# Side-chain edits in a minibinder against an immunity protein 63 domain

The target is an immunity protein 63 domain-containing protein from Gammaproteobacteria, possibly represented by a single domain.

Target sequence: MTPTRNVKLIEIKDLDNLPQGVEYLVTTEDKLNYPGRYCSFYKQGSFLTIVKHSKVKFKDEPEYISLRQFDAPLEVLPWFVDKFDFFLKLPSEGGLPAGKIATDKELVGGEFILLIRAMDAGNARREGGYCIENLSGYKYERARNGKQSILISDSYMFHGGFLDTWKMLAKKYENGTL

Starting minibinder, 63 residues: KVTAEDIVAVRNQYKKEAEAINPTYIFTNYYKRTKEADKAANRKLTREDLISIFKEILEEARQ

Structure prediction before any mutation:
Amino acid sequence: MTPTRNVKLIEIKDLDNLPQGVEYLVTTEDKLNYPGRYCSFYKQGSFLTIVKHSKVKFKDEPEYISLRQFDAPLEVLPWFVDKFDFFLKLPSEGGLPAGKIATDKELVGGEFILLIRAMDAGNARREGGYCIENLSGYKYERARNGKQSILISDSYMFHGGFLDTWKMLAKKYENGTL
Amino acid sequence: KVTAEDIVAVRNQYKKEAEAINPTYIFTNYYKRTKEADKAANRKLTREDLISIFKEILEEARQ
Repeated sequence: MTPTRNVKLIEIKDLDNLPQGVEYLVTTEDKLNYPGRYCSFYKQGSFLTIVKHSKVKFKDEPEYISLRQFDAPLEVLPWFVDKFDFFLKLPSEGGLPAGKIATDKELVGGEFILLIRAMDAGNARREGGYCIENLSGYKYERARNGKQSILISDSYMFHGGFLDTWKMLAKKYENGTL
Repeated sequence: KVTAEDIVAVRNQYKKEAEAINPTYIFTNYYKRTKEADKAANRKLTREDLISIFKEILEEARQ
């Protein structure tokens, strides 16, 4: 049974004109794989909001901004760091069993969240990655319950600064300065 | 700075072996340790350096 989200979150549709109640935190860029593709981090109330965005240009059309939003309680910040350390361990050290690629789902700040080792991140380099799934999330365009997810490739995570940015935000959350 | 091309090429060379043993442990440690080694190095890491890191992790995961 997945809990229904009882908080109405704001969908960010204009990166240059944030609604009231949405605070910009930081932006990362996937320079190694896709220069010009970003993840921007925001806070709204007790929630973290991440928007993947890039400029899209087709030949005979105006340029537009592609946006994809992921939301989770701010508690996801330290949670992901703890779960990521869990992936670094052998099963004998308390890590996942050798054949398992996902954590169990957990209640994180009132929402069901899990971490998945994706074997294919869908990039041209054919690397894997990490997917955070929020089973309590939903997509705003459809006004329906449904999961949200964010998939970050291995090189973006480790060599592109995404994990370092996440850890910095997690420290701020734990210190009460986020 | 080590290139994403070299990191991924070595990862792909050993992908099937890693998947048969413990892909979560092996790939997570490979990317973490190559970042740490690249940060600490006085020189650009070679593919041979990356292979050495990968093989060490494979040995750990087999035990």

The site combines a hydrophobic patch on the target's helices (F84, F87, L88, F158, L163) with strand residues R117 and Y130. Around these lie target H159, D164 and loops bearing L96, I101, M119 and R125. Binder helix 2 crosses the patch, while helix 1 meets the R125 loop.

Nothing is measured in the laboratory: structures and outcomes alike are computed. Each variant is made from and compared with the parent, the best design so far.

## 1. K1→R/R11→F/N29→K/K32→E

Once K1→R/R11→F/N29→K/K32→E is introduced, the predicted interaction weakens sharply. In the parent, binder R11 and N29 hydrogen-bond to the backbone of target R126 and L88, respectively. Binder K32 rests against target L88 and F158, and K1 has no lasting contact. The variant cannot be placed reliably, and no single edit can be blamed.

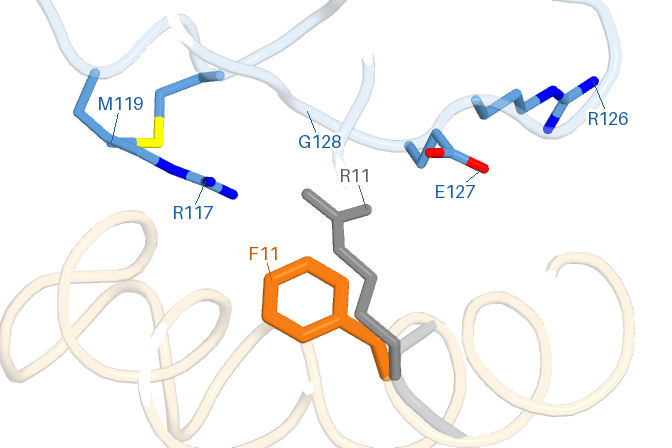
R11→F overlaid on the parent's pose, with the old side chain gray, the new one orange and target residues, including R117, M119 and R126, blue. Each close-up shows one of several predicted models, with close polar atoms joined by dashes; the text follows the consensus of the predictions, so the two can differ.

## 2. A4→I/K32→F

Predicted affinity after A4→I/K32→F stands above the parent's. Binder I4 keeps the contact with target R125 and also reaches S155. Binder F32 meets target L88 and F158 as lysine did, but an uncharged ring plausibly suits these nonpolar partners better. Either edit may be responsible, and both carry forward.

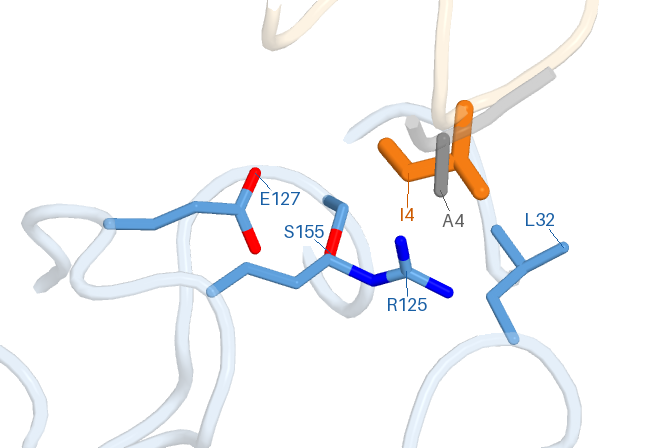
A4→I beside target L32, R125, E127 and S155.

## 3. E5→S/K35→R

The E5→S/K35→R variant is predicted to bind far less tightly than the parent. Binder E5 loses its salt bridge to target R125, and position 35 leaves target F158 and H159. The binder adopts another pose in which neither new residue holds a contact, suggesting that one or both originals help orient it.

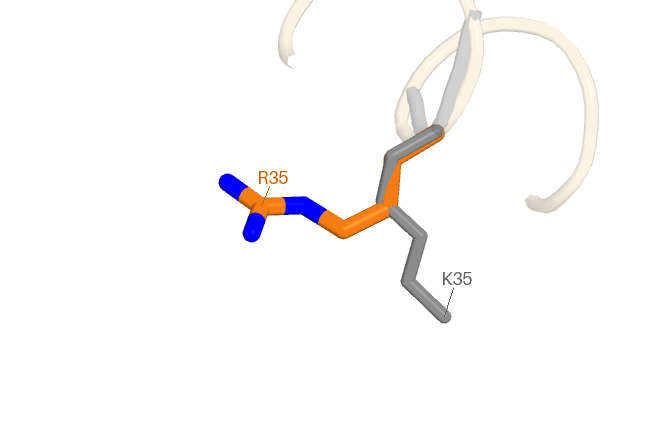
K35→R with the parent overlaid on the new pose and no target residue near enough to draw.

## 4. T24→S

Following T24→S, the target is expected to be bound much more weakly, and no reliable pose emerges. Binder T24, early in helix 2, sits against target F87 and R117. Serine retains the hydroxyl but lacks the methyl group, so that small piece of nonpolar packing appears important.

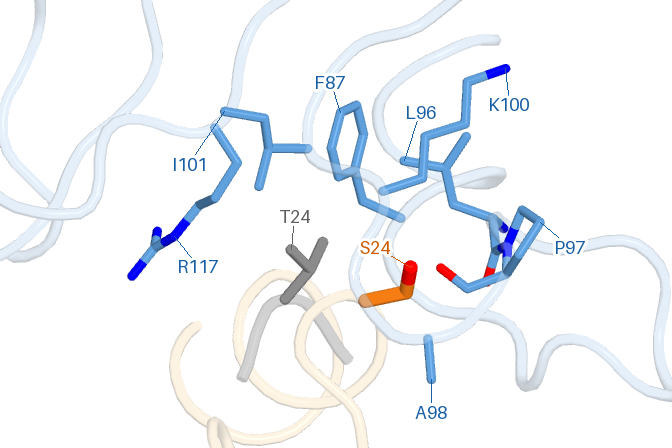
T24→S overlaid on the parent's pose, among target F87, L96, I101 and R117.

## 5. I4→V/F32→P

The I4→V/F32→P variant is judged strongly detrimental to predicted binding, and its placement is uncertain. Valine shortens the side chain that meets target R125 and S155, while proline removes the ring lying against target L88 and F158. Proline probably also distorts helix 2, although its effect is not isolated.

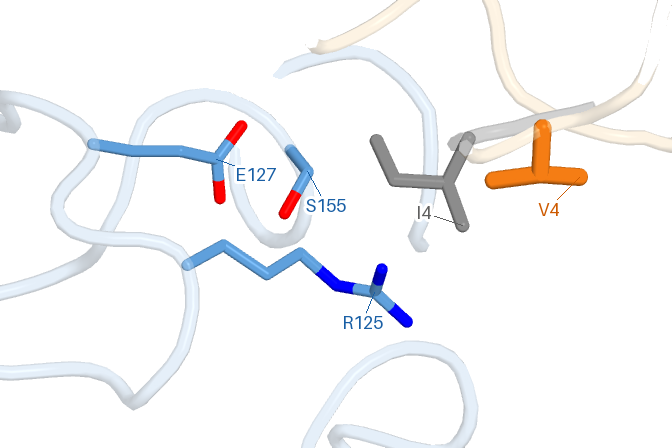
I4→V overlaid on the parent's pose, near target R125, E127 and S155.

## 6. T34→V

After T34→V, computed affinity is higher, and the edit is kept. This helix 2 position gives up a hydrogen bond to target H159 and now only grazes it. Elsewhere, binder T24 gains target L96 and binder F27 regains target R117, though binder Y31 loses target S155 and binder R11 nears the like charge of R117. The hydrogen bond seems dispensable, and the gain may come from a small reseating of the helix.

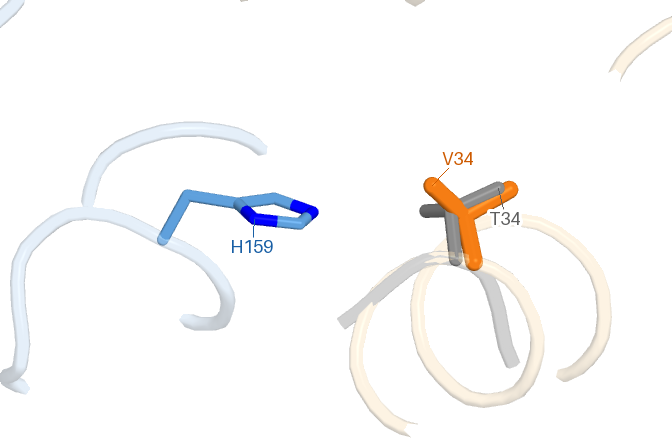
T34→V next to target H159.

## 7. I4→A/D6→E/F32→K/V34→T

Once I4→A/D6→E/F32→K/V34→T is introduced, the modelled interaction weakens greatly. Alanine at position 4 keeps target R125 but loses S155 and H159, lysine returns a charge to target L88, and position 34 still only brushes H159. Position 6 has no stable contact either way, so reversal of the three accepted edits is the likelier cause.

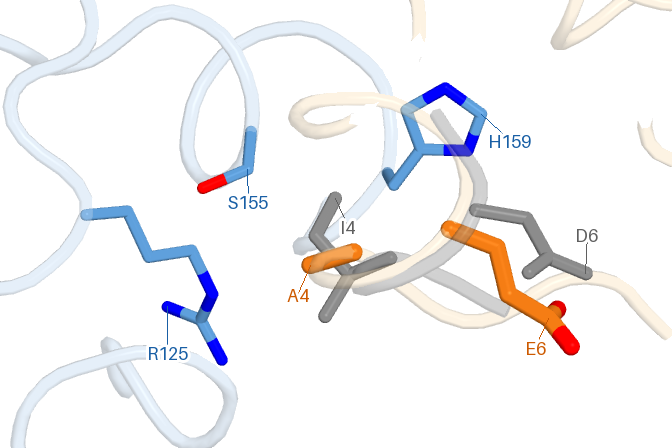
I4→A/D6→E with target R125, S155 and H159.

## 8. T24→V/D38→M

Predicted affinity after T24→V/D38→M stands far below the parent's. The pose shifts: binder position 24 leaves target F87, L96 and R117, and helix 1 loses contacts with target R126, E127 and S155. Position 38 has no steady partner before or after. The contacts do not show why the binder moves.

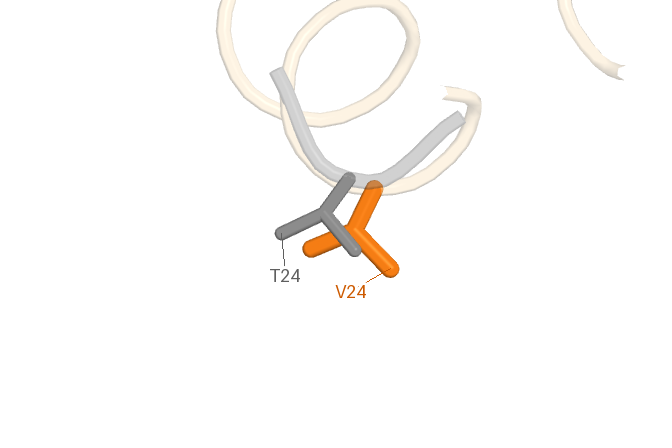
T24→V with the parent overlaid on the new pose and no target residue within drawing range.

## 9. I4→Q/Y31→N

The I4→Q/Y31→N variant is predicted to bind about as tightly as the parent, which is retained. Binder Q4 keeps target R125 and H159 and swaps target S155 for target L32. Binder N31 stays against target D154 and F158, replacing tyrosine's hydrogen bond to E127 with bonds to Y130 and D154. Binder F32 gains target F84 and L163 while the E5 salt bridge disappears, so gains and losses may cancel.

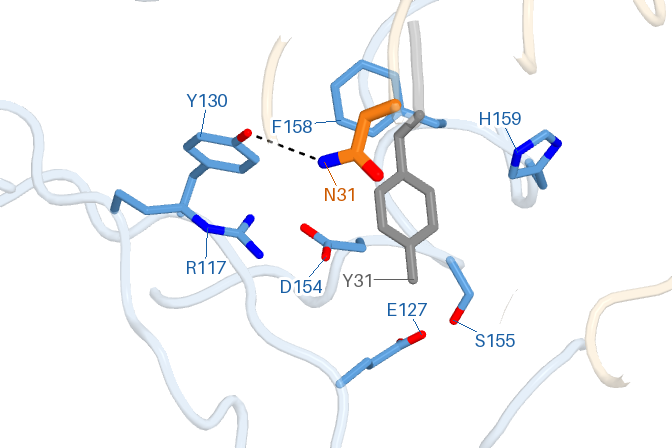
Y31→N among target E127, Y130, D154 and F158.

## 10. I57→V

Following I57→V, the target is expected to be bound less well. Neither side chain at this helix 3 position holds a target contact, yet binder T24 loses target L96 and binder V8 gains target R125. The smaller residue may loosen the binder's own packing, but the contacts give no direct explanation.

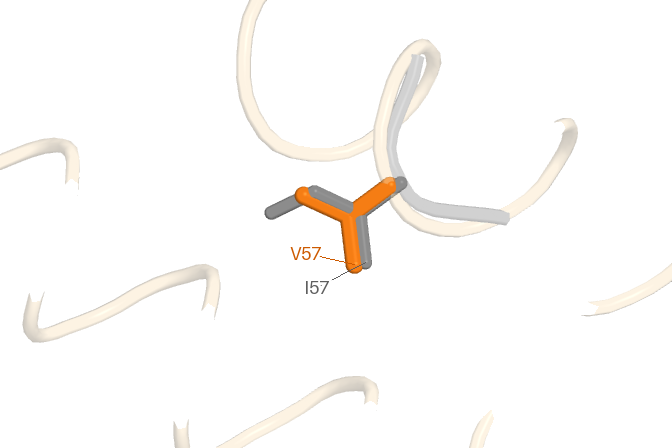
I57→V, with no target residue close enough to show.

## 11. R11→G/T24→V/D38→M/K39→E

The R11→G/T24→V/D38→M/K39→E variant is judged beneficial to predicted binding and becomes the parent. Glycine gives up a hydrogen bond to the target R126 backbone but removes a positive charge near target R117. Binder N12 and K15 now bond to the backbone of target R125 and M119, respectively. Binder V24 adds target I101 to F87, L96 and R117. Binder M38 grazes target H159, and E39 lies near the like charge of target D164.

The edits at 24 and 38 fare badly in variant 8, so R11→G, K39→E or both account for the difference. Removing arginine's bulk and charge may let helix 1 settle against the target.

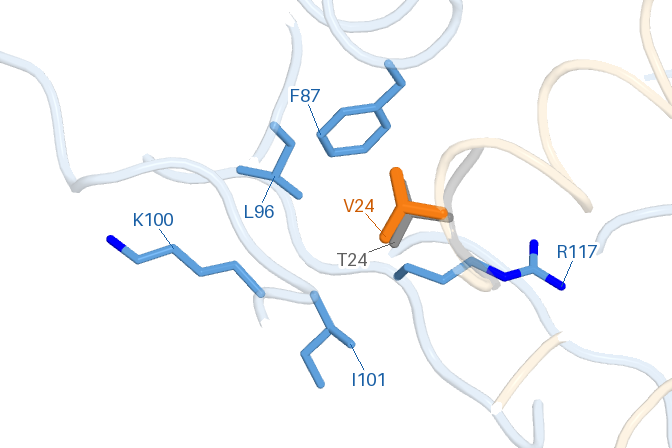
T24→V among target F87, L96, K100, I101 and R117.

## 12. I4→T/E5→V/I21→R/F32→V

After I4→T/E5→V/I21→R/F32→V, computed affinity is much lower, with no dependable pose. The edits shrink binder I4, remove the charge paired with target R125, and put arginine where I21 skims target A98. Valine is also unlikely to span target F84, L88, F158 and L163 as binder F32 does. Any of these may contribute.

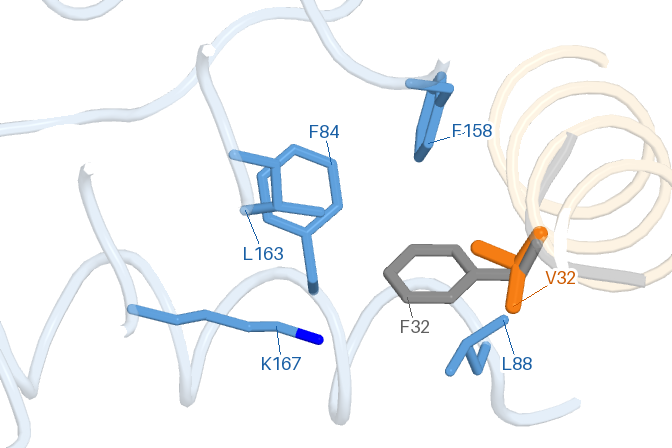
F32→V overlaid on the parent's pose, facing target F84, L88, F158 and L163.

## 13. Y25→F

Once Y25→F is introduced, the predicted interaction is essentially unaltered, and the parent stays. Both rings lie along target L88, K89 and L90, which suggests that the hydroxyl adds little.

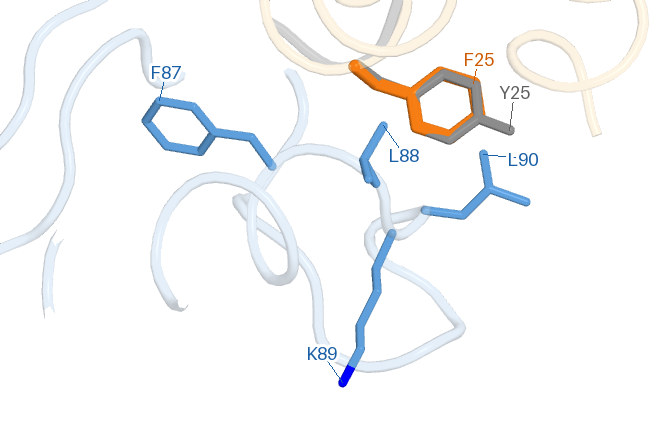
Y25→F beside target F87, L88, K89 and L90.

## 14. K15→I/F27→Y/K35→M/E60→P

Predicted affinity after K15→I/F27→Y/K35→M/E60→P falls far below the parent's. Binder I15 and M35 still touch target M119 and F158, respectively, but lose the lysines' hydrogen bonds to those backbones, along with the salt bridge to target D164. Binder Y27 keeps target R117, while P60 loses a slight contact with target L90 and may disturb helix 3. New hydrogen bonds from binder N22 to the target backbone evidently do not compensate.

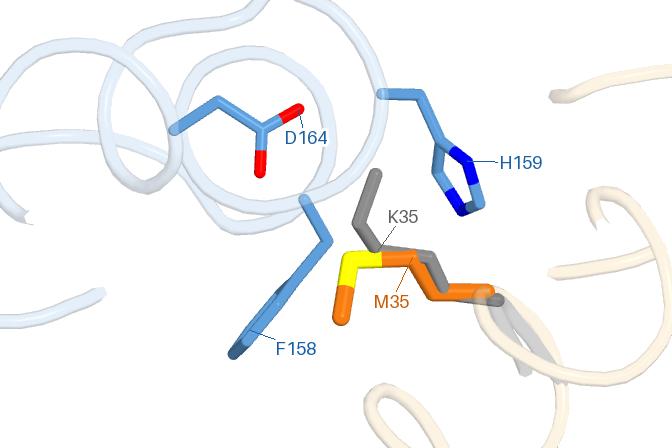
K35→M near target F158, H159 and D164.

## 15. V24→R

The V24→R variant is predicted to bind far less tightly than the parent. Arginine hydrogen-bonds to the backbone of target F87, L96 and K100 but loses I101. Confining a large positive side chain beside target R117 probably costs more than these bonds return.

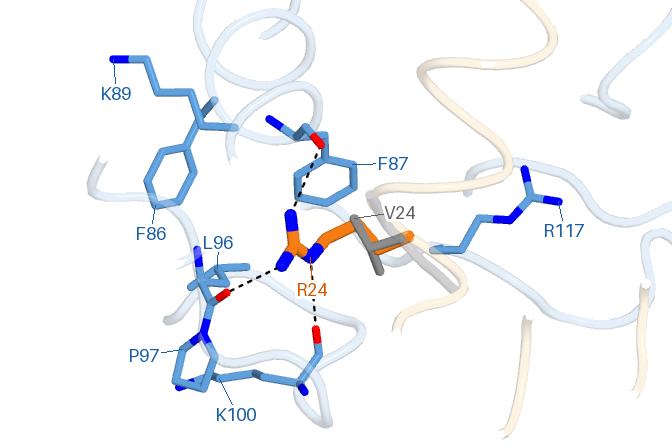
V24→R among target F87, L96, K100 and R117.

## 16. P23→F

Following P23→F, the target is expected to be bound much more weakly. Binder P23 only brushes target A98 and I101, yet with phenylalanine the pose shifts, those contacts vanish, and helix 1 loses contacts with target R125 and S155. Proline may set the start of helix 2, or the larger ring may not fit.

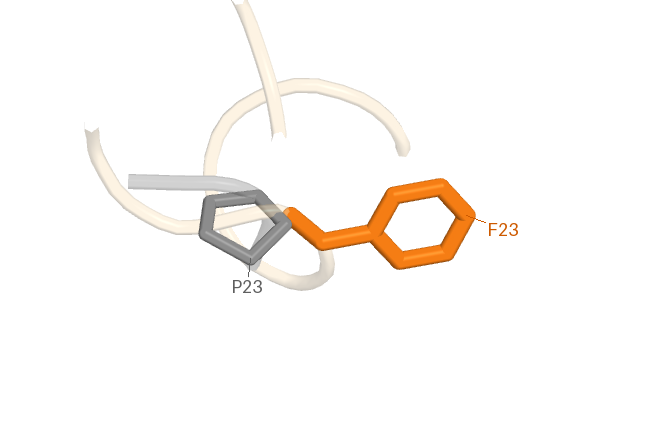
P23→F with the parent overlaid on the new pose and no target residue near enough to draw.

## Final design and target preferences

Variant 11 is the best overall and is predicted to bind far better than the start. It carries A4→I/R11→G/T24→V/K32→F/T34→V/D38→M/K39→E.

Final sequence: KVTIEDIVAVGNQYKKEAEAINPVYIFTNYYFRVKEAMEAANRKLTREDLISIFKEILEEARQ

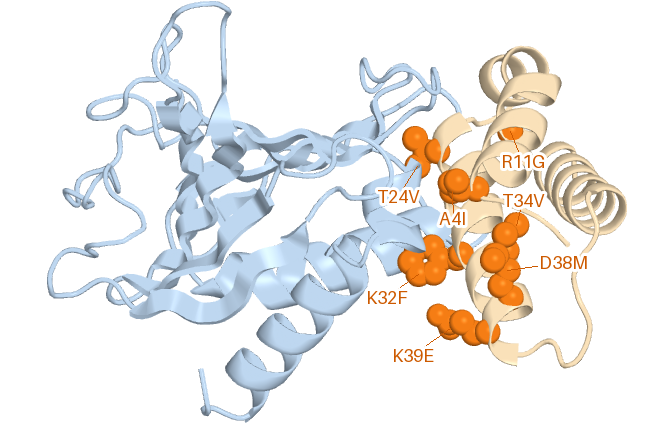
The final complex, with the target pale blue, the binder pale orange and side chains that differ from the start as orange spheres.

The predictions favor a binder whose helix 2 covers the hydrophobic patch, with phenylalanine at 32, either tyrosine or phenylalanine at 25, and valine over threonine at 34. Position 24 suits a compact, branched residue against target F87 and R117: threonine, or valine when the rest of the design accommodates it. Binder T28 and N29 supply hydrogen bonds, though neither is tested alone, and position 31 accepts asparagine alongside glutamine at 4.

Around this core, the favored design has a sizeable side chain at 4 and glutamate at 5 against target R125, no positive charge at 11, and lysines at 15 and 35 reaching the target backbone and, from 35, D164. These preferences, like that at 32, rest on combined edits. The predictions disfavor serine or arginine at 24, phenylalanine in place of P23 and valine in place of I57, as well as combinations that put proline at 32 or 60 or remove the E5 and K35 contacts together.